# Designing an antibody against ClpS

Our target is ClpS from Pseudomonadota, the adapter protein that delivers substrates to the ATP-dependent Clp protease. The site we are looking at joins an acidic loop to two helical stretches rich in hydrophobic side chains.

Here is the target: MSNWKELTESQQGTEELTKERVEEPPRYHVVLLNDDYTPMDFVVEVLRRFFNMDSEKATEIMLTIHYKGKARCGTYSAEIAETKVDQVVRYAAENQHPLQCSMEKA

And here is our starting antibody Fv: VH: QVQLQQSGPELVKPGASVKMSCKASGYTSEYYMIGWVKQRTGQGLEWIGEIQLLIGKAYYNEKFKDKATLTADKSSNTAYMQLSSLTSEDSAVYFCARLPTWGDLENIYWGQGTTVTVSS VL: DIELTQSPASLSASVGETVTITCRASGNIEDKLAWYQQKQGKSPQLLVYKASILADGVPSRFSGSGSGTQYSLKINSLQPEDFGSYYCQHYKNPPYYTFGGGTKLEIK

Predicted structure:
């Protein structure tokens, strides 16, 4: 008796929800950009502090920023990526460095 | 204060190889690059390449890619350059330099130079 | 890579004179240009970076100027210690840090 109508509405809602759930929320790369002023050791510090890299990985990413102009530092949900970008930009400004950080859709 | 001490002069025969060193001291970060420059007698400066000491990753001027090999020993804070298949064109003074950033030369430090003489 | 053409190749001048050395780039280097002084038998020493900023300890009689593809080093009121060789260098295109051909400044 519970009834095909409730199941039908649930299936229709499920199909719409399933379509929406199949289209996962977009993820974003957090990107550091090369500039002419930020010291190498500060870039490494940012990568270790905010992206949980060890010294060797942070050094590799720092070199990629320099030689390729930018590097992806991690991939996150939109909210987390925004938080990472804000953390890095604020930290660089507090230390008087123009280090640029952005996010881009993965 | 950062200081770069280079190894002594080398007299070598054509066709041989030579390896020189550049030791950094004076409270340096591990995250800088050591660059290398060639100067033949009475001639200008040519950039050879650079190496990051912590991970040993090297980058070369294409002209020197088959001539020079850059290596590093992070435990002794020393960069090395090996020159192979020596000819008279390789007779020069070779300088190392420390670069804290690629776009910020205000803290550049130079070694005293290593003279290489290739003679038959 | 971007080439640098430095002129003149040599220059004779007297103490007290003002001289200008030029450096022309084959492409825009965005003020990523340095000037060095080199005394015979010594390593290069930085005079100017970012086209116009004097390195620490460099006398104010030295000045750098220019933008884009054309740059200059000016030495006002030459002193005896200013004779030697001068080089420009760009750092626009890593891993290439290309030098100009140099200018030998000799006492007249």
């Amino acid at each position: 008796m519970s009834n095909w109508k409730e199941l039908t509405e649930s299936q229709q809602g499920t199909e719409e929800l399933t379509k929406e759930r199949v289209e996962e929320p977009p993820r974003y790369h957090v990107v550091l950009l090369n500039d002419d002023y930020t010291p190498m050791d500060f870039v490494v510090e940012v990568l270790r502090r905010f992206f949980n890299m060890d010294s060797e990985k942070a050094t590799e990413i720092m070199l990629t920023i320099h030689y390729k102009g930018k590097a992806r530092c991690g991939t996150y949900s939109a909210e987390i990526a925004e938080t990472k970008v804000d953390q890095v930009v604020r930290y660089a400004a507090e230390n008087q460095h123009p280090l640029q950080c952005s996010m881009e859709k993965a | 204060q950062v200081q770069l001490q280079q190894s002594g002069p080398e007299l070598v025969k054509p066709g041989a190889s030579v390896k020189m060193s550049c030791k950094a001291s004076g409270y340096t970060s591990e995250y800088y690059m050591i660059g290398w420059v060639k100067q033949r007698t009475g001639q200008g400066l040519e950039w050879i390449g650079e190496i990051q000491l912590l991970i040993g990753k090297a980058y070369y001027n294409e002209k020197f890619k088959d001539k020079a090999t850059l290596t590093a020993d992070k435990s002794s804070n020393t960069a090395y350059m090996q020159l192979s298949s020596l000819t008279s064109e390789d007779s020069a003074v070779y300088f190392c330099a420390r670069l804290p950033t690629w776009g910020d030369l205000e803290n550049i430090y130079w070694g005293q130079g290593t003279t290489v003489t290739v003679s038959s | 890579d971007i080439e640098l053409t430095q002129s003149p190749a040599s220059l004779s001048a007297s103490v007290g004179e003002t001289v200008t050395i030029t450096c022309r780039a084959s492409g825009n280097i965005e003020d990523k240009l340095a000037w060095y002084q080199q005394k015979q038998g010594k390593s290069p020493q930085l005079l100017v970076y970012k086209a116009s900023i004097l390195a620490d300890g460099v006398p104010s009689r030295f000045s750098g100027s220019g933008s884009g593809t054309q740059y200059s080093l000016k030495i006002n009121s030459l002193q005896p210690e200013d004779f030697g060789s001068y080089y420009c260098q760009h750092y626009k295109n890593p891993p290439y840090y290309t030098f100009g051909g140099g200018t030998k400044l000799e006492i007249k």

I mark antibody residues HC for heavy chain and LC for light chain, numbered sequentially along each chain. Residues without a prefix belong to ClpS. All the structures and binding effects I describe are computed estimates, and it would take experiments to confirm them.

The target loop runs from N34 to P39. One helical stretch offers M40, D41, V43 and V44, and the other runs from S55 to Y67. At each step, we mutate the best design so far, the parent, and compare the result with it.

## The helical face and the base of CDR-H3

Our first step pairs HC I55G with HC P100Q, and the predicted interface is far worse than the parent's. In the parent, HC I55 of CDR-H2 rests against E56, T59, E60 and L63, while HC P100 of CDR-H3 only grazes M40. The variant cannot be placed reliably on the target. Glycine removes a packing side chain and glutamine adds a long polar one, but we cannot say which mutation is responsible.

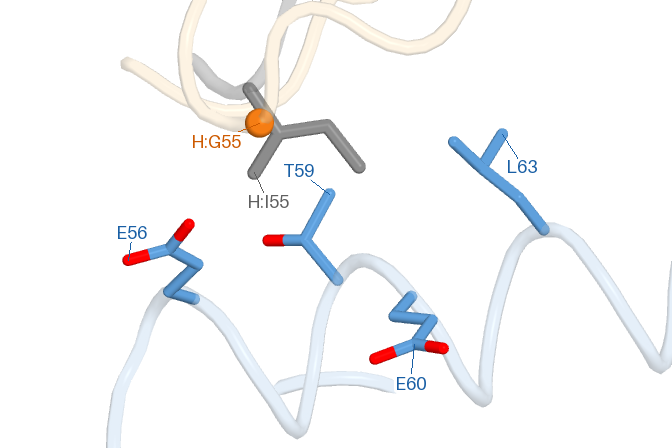
HC I55G is shown with the old side chain in gray, the new residue in orange, and target residues E56, T59, E60 and L63 in blue. Throughout, dashed lines are the polar contacts of just the one model drawn; a bond that most other predictions lack is treated as absent in the text.

Next comes HC I55L, which is predicted to roughly preserve affinity. Leucine keeps the contacts with E56, T59 and E60 and gives up L63, while its neighbor HC L54 picks up T59. An equally large hydrophobic side chain apparently serves about as well here, and the parent stays.

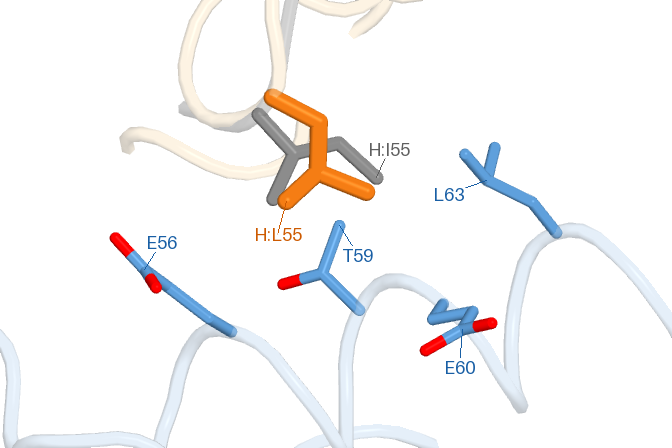
HC I55L is shown beside target residues E56, T59, E60 and L63.

With HC P100G, predicted affinity increases. Where proline merely brushed M40, glycine forms a backbone-to-backbone hydrogen bond with it. Proline has no amide hydrogen and restricts the chain, so glycine plausibly frees the backbone to make this bond. HC Y32 also gains a hydrogen bond to D41, and HC D104 settles against Y37, although HC M33 and LC P95 let go of Y67. We carry this mutation forward in our new parent.

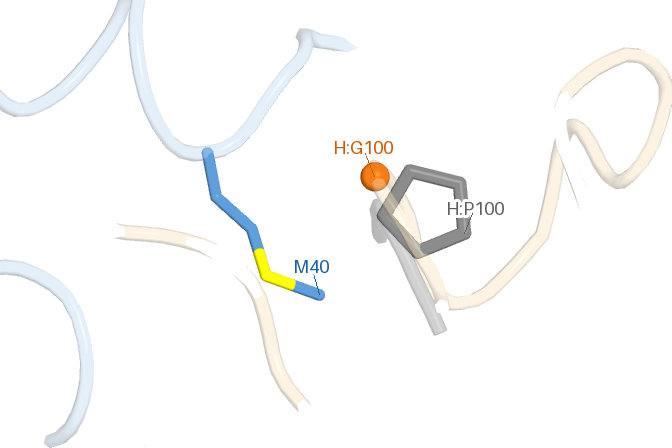
HC P100G is shown next to target residue M40.

## Around H66 and L63

Now take LC Y97R, in CDR-L3: it seems to hurt predicted binding badly. The tyrosine makes a hydrogen bond to H66, and with arginine there is no trustworthy model of the complex. Perhaps a flexible, positively charged side chain cannot stand in for a hydroxyl held in place by a ring.

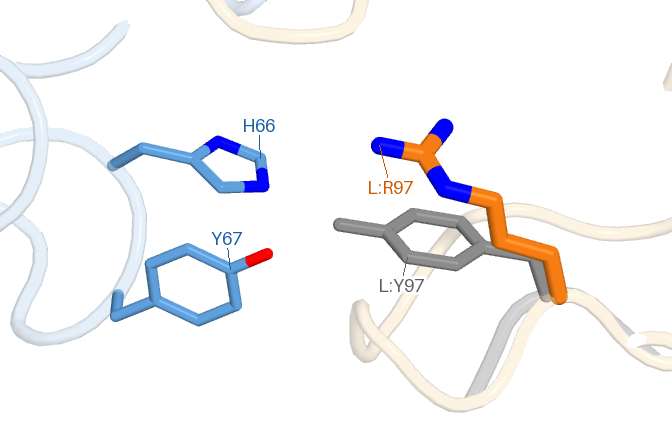
LC Y97R is laid onto the parent's pose, near target residues H66 and Y67.

HC W102L, set against the parent, computes as far worse. This CDR-H3 tryptophan spreads across D36, M40, M62, L63 and H66, and its backbone bonds to that of D36. Leucine touches N34 and V43 instead, and HC D104 loses Y37. In this setting, the smaller side chain seems to surrender a broad contact for little return.

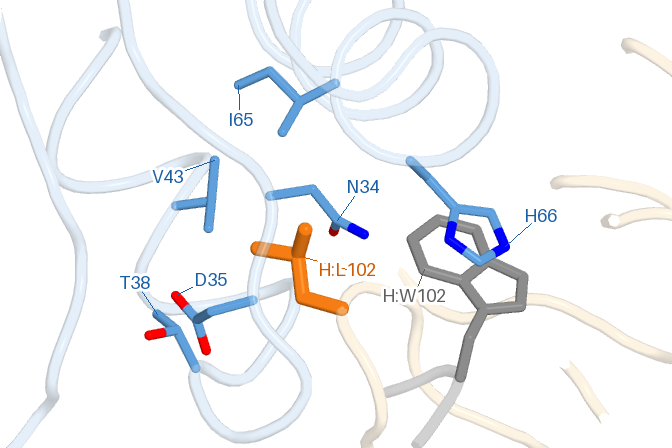
HC W102L is shown with the parent laid onto the new pose, among target residues N34, D35, T38, V43, I65 and H66.

Applied to the parent, HC M33L strongly disfavors modelled binding. This CDR-H1 methionine bridges the two helical stretches, touching M40 and L63, whereas leucine reaches only M40. The hydrogen bonds from HC Y32 to D41 and from HC W102 to D36 go too. Methionine's length and flexibility probably matter, beyond its being hydrophobic.

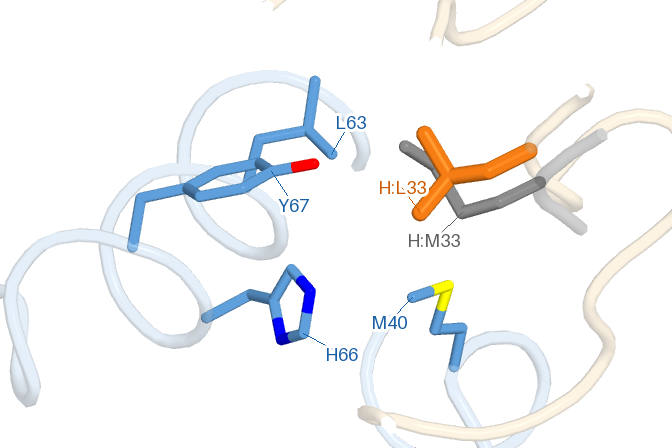
HC M33L is shown with target residues M40, L63, H66 and Y67.

For HC Q52S, the predicted interface is far poorer than the parent's. Glutamine, in CDR-H2, lies against T59 and L63, and serine hardly reaches either. HC Y31 also loses its hold on S55, and HC Y32 its bond to D41. We think of glutamine as polar, but here its length appears useful for packing.

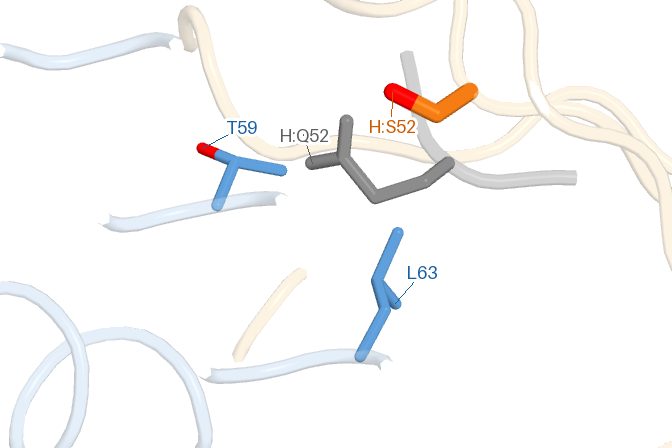
HC Q52S is shown facing target residues T59 and L63.

HC I55L returns, now on the parent carrying HC P100G, and is predicted to lower affinity sharply. As before, leucine keeps E56, T59 and E60 and loses L63, so its own contacts do not explain the different result. This time, though, HC W102 loses its backbone bond to D36, and packing disappears between HC Y31 and S55 and between HC L54 and E56. The cost may lie in those wider shifts.

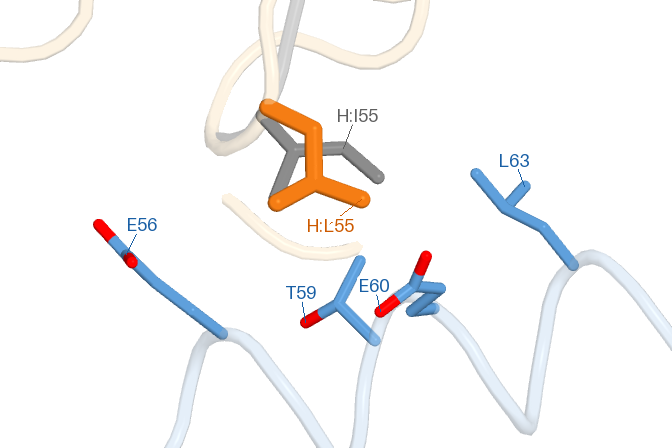
HC I55L is shown along target residues E56, T59, E60 and L63.

## The acidic loop and nearby D41

With HC G103V, predicted affinity decreases. The glycine, in CDR-H3, bonds backbone to backbone with D36. Valine trades that bond for packing against D36 and Y37, while HC W102 loses its own bond to D36 and HC D104 leaves Y37. A branched side chain probably keeps the two backbones from fitting closely.

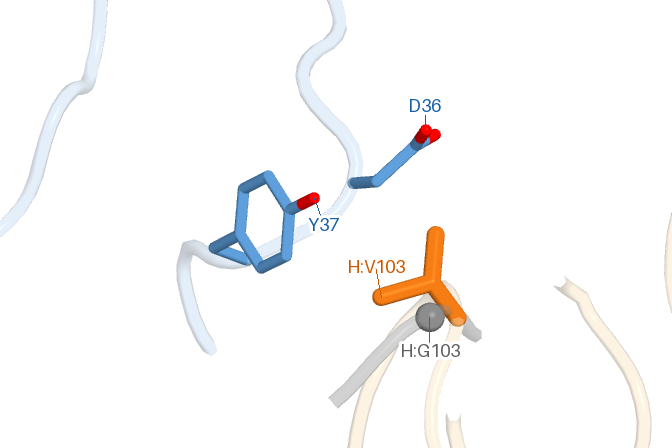
HC G103V is shown beside target residues D36 and Y37.

The next step combines HC I55L and HC W102L, which together seem to hurt predicted binding. HC L55 again misses L63. In place of tryptophan's contacts, HC L102 nestles against N34, V43, M62 and I65, with hydrogen bonds from its backbone to H66 and to the backbone of T38. LC K50 gains a salt bridge to D36, but HC K74 loses one to E56, and HC K57 leaves L63. Gains at the loop may be outweighed by losses along the helix.

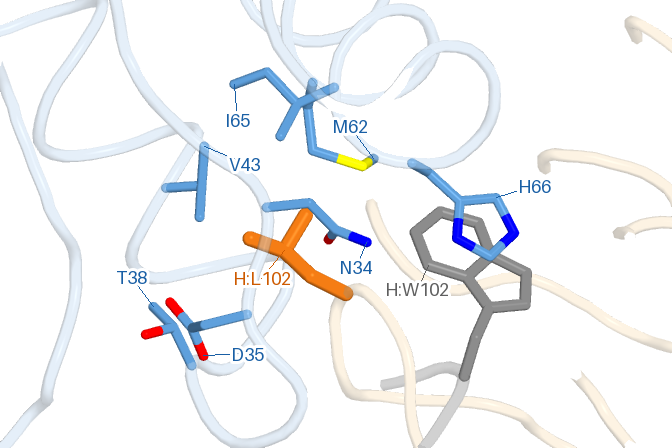
HC W102L is shown with the parent laid onto the new pose, among target residues N34, D35, T38, V43, M62, I65 and H66.

HC S29N, compared with the parent, comes out worse in the prediction. The serine, in CDR-H1, scarcely meets D41, while asparagine both packs against it and hydrogen-bonds to it. But HC Y32 loses those same two interactions. The new contact appears to displace a more useful one.

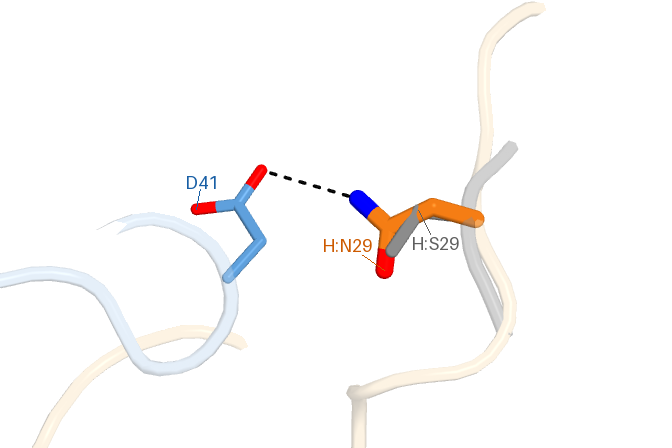
HC S29N is shown next to target residue D41.

Applied together to the parent, HC W102L and HC D104G favor predicted binding. Leucine again exchanges tryptophan's contacts for N34, V43, M62 and I65, with backbone bonds to T38 and H66. HC G104 gives up aspartate's packing against Y37 and bonds to the backbone of D36. Elsewhere, HC E50 gains a hydrogen bond to H66, while HC I55 releases E60 and L63.

Remember that HC W102L alone fares far worse on this same parent, so the glycine changes how the leucine is accommodated. It may let CDR-H3 bend closer, and it removes a negative charge near D35 and D36. We have not seen HC D104G alone, so the gain belongs to the pair. Both join HC P100G in the new parent.

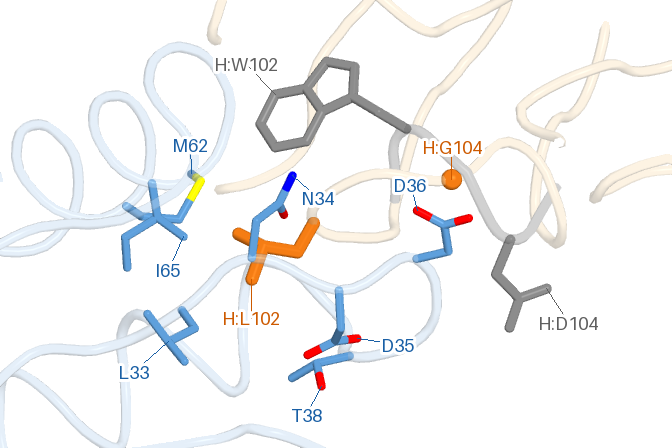
HC W102L and HC D104G are shown with the previous parent laid onto the new pose, among target residues L33, N34, D35, D36, T38, M62 and I65.

For HC T101G, the modelled interface is much worse than this parent's. Threonine hydrogen-bonds to the backbone of D36 and leans on Y37, while glycine only skims the surface. Its neighbors rearrange, and despite some new bonds, HC G103 and HC G104 lose their backbone links to D35 and D36. Threonine may be the anchor that keeps this glycine-rich loop in register.

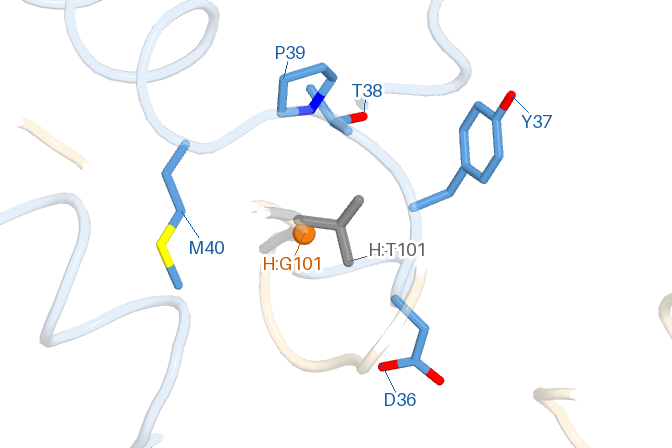
HC T101G is shown with target residues D36, Y37, T38, P39 and M40.

## The helices opposite CDR-H1 and CDR-H2

The pair HC Y31K and HC Q52I is predicted to lower affinity greatly. Tyrosine touches D41, V44 and S55 and hydrogen-bonds to S55. Lysine contacts M40, D41 and V44, with a backbone hydrogen bond to D41, but abandons S55. Isoleucine keeps glutamine's contact with L63 and loses T59. HC Y32 also comes away from M40 and D41. Either mutation, or both, could be responsible.

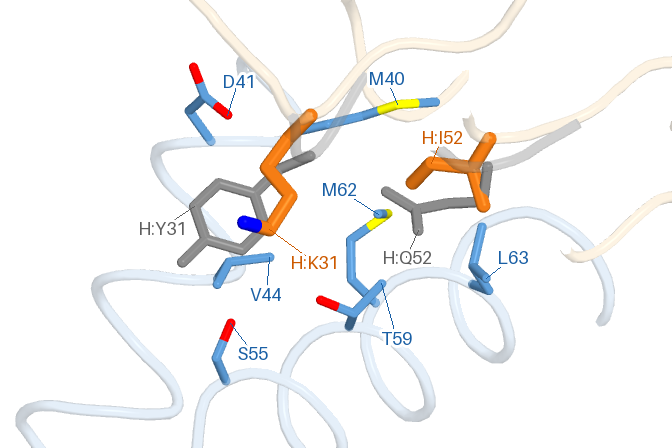
HC Y31K and HC Q52I are shown with target residues M40, D41, V44, S55, T59, M62 and L63.

With HC I55L on the current parent, predicted affinity stays about where it is. Isoleucine now touches only E56 and T59. Leucine adds E60, and HC L54 picks up T59, but these extra contacts bring no clear benefit, so we keep the parent.

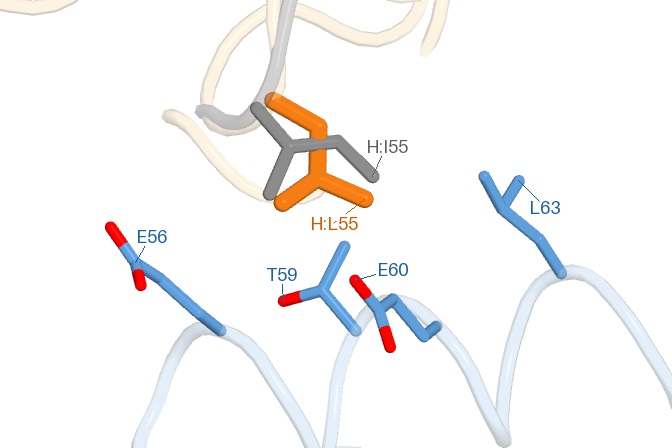
HC I55L is shown against target residues E56, T59, E60 and L63.

## The interface as a whole

Our best design carries HC P100G, HC W102L and HC D104G. It is predicted to bind far better than the starting antibody, and its interface is modelled with confidence.

Here is its sequence: VH: QVQLQQSGPELVKPGASVKMSCKASGYTSEYYMIGWVKQRTGQGLEWIGEIQLLIGKAYYNEKFKDKATLTADKSSNTAYMQLSSLTSEDSAVYFCARLGTLGGLENIYWGQGTTVTVSS VL: DIELTQSPASLSASVGETVTITCRASGNIEDKLAWYQQKQGKSPQLLVYKASILADGVPSRFSGSGSGTQYSLKINSLQPEDFGSYYCQHYKNPPYYTFGGGTKLEIK

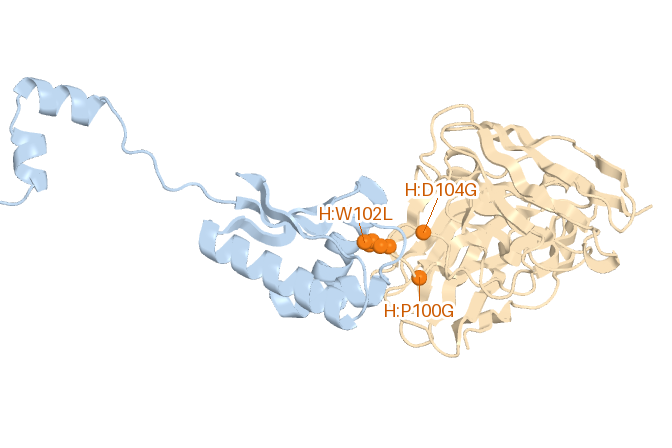
The final complex is shown with ClpS in pale blue, the antibody in pale orange, and the side chains that differ from the start as orange spheres.

So what does ClpS want from a binder? The predictions favor a CDR-H3 that lays its backbone along the acidic loop and M40, with glycines at HC 100, 103 and 104 and a hydrogen-bonding threonine at HC 101. They favor leucine at HC 102, reaching V43, M62 and I65, when glycine at HC 104 accompanies it. With aspartate there, tryptophan does better.

On the helices, they favor keeping side chains with reach: methionine at HC 33 across M40 and L63, and glutamine at HC 52 across T59 and L63. Tyrosines at HC 31, HC 32 and LC 97 supply hydrogen bonds to S55, D41 and H66, while LC K32 and LC K50 complement the charge of D36. Isoleucine is the safer choice at HC 55, where leucine at best breaks even.

And they argue against shortening those packing side chains, adding bulk at HC 103, stripping the side chain from HC 101, putting arginine at LC 97, or competing with HC Y32 for D41.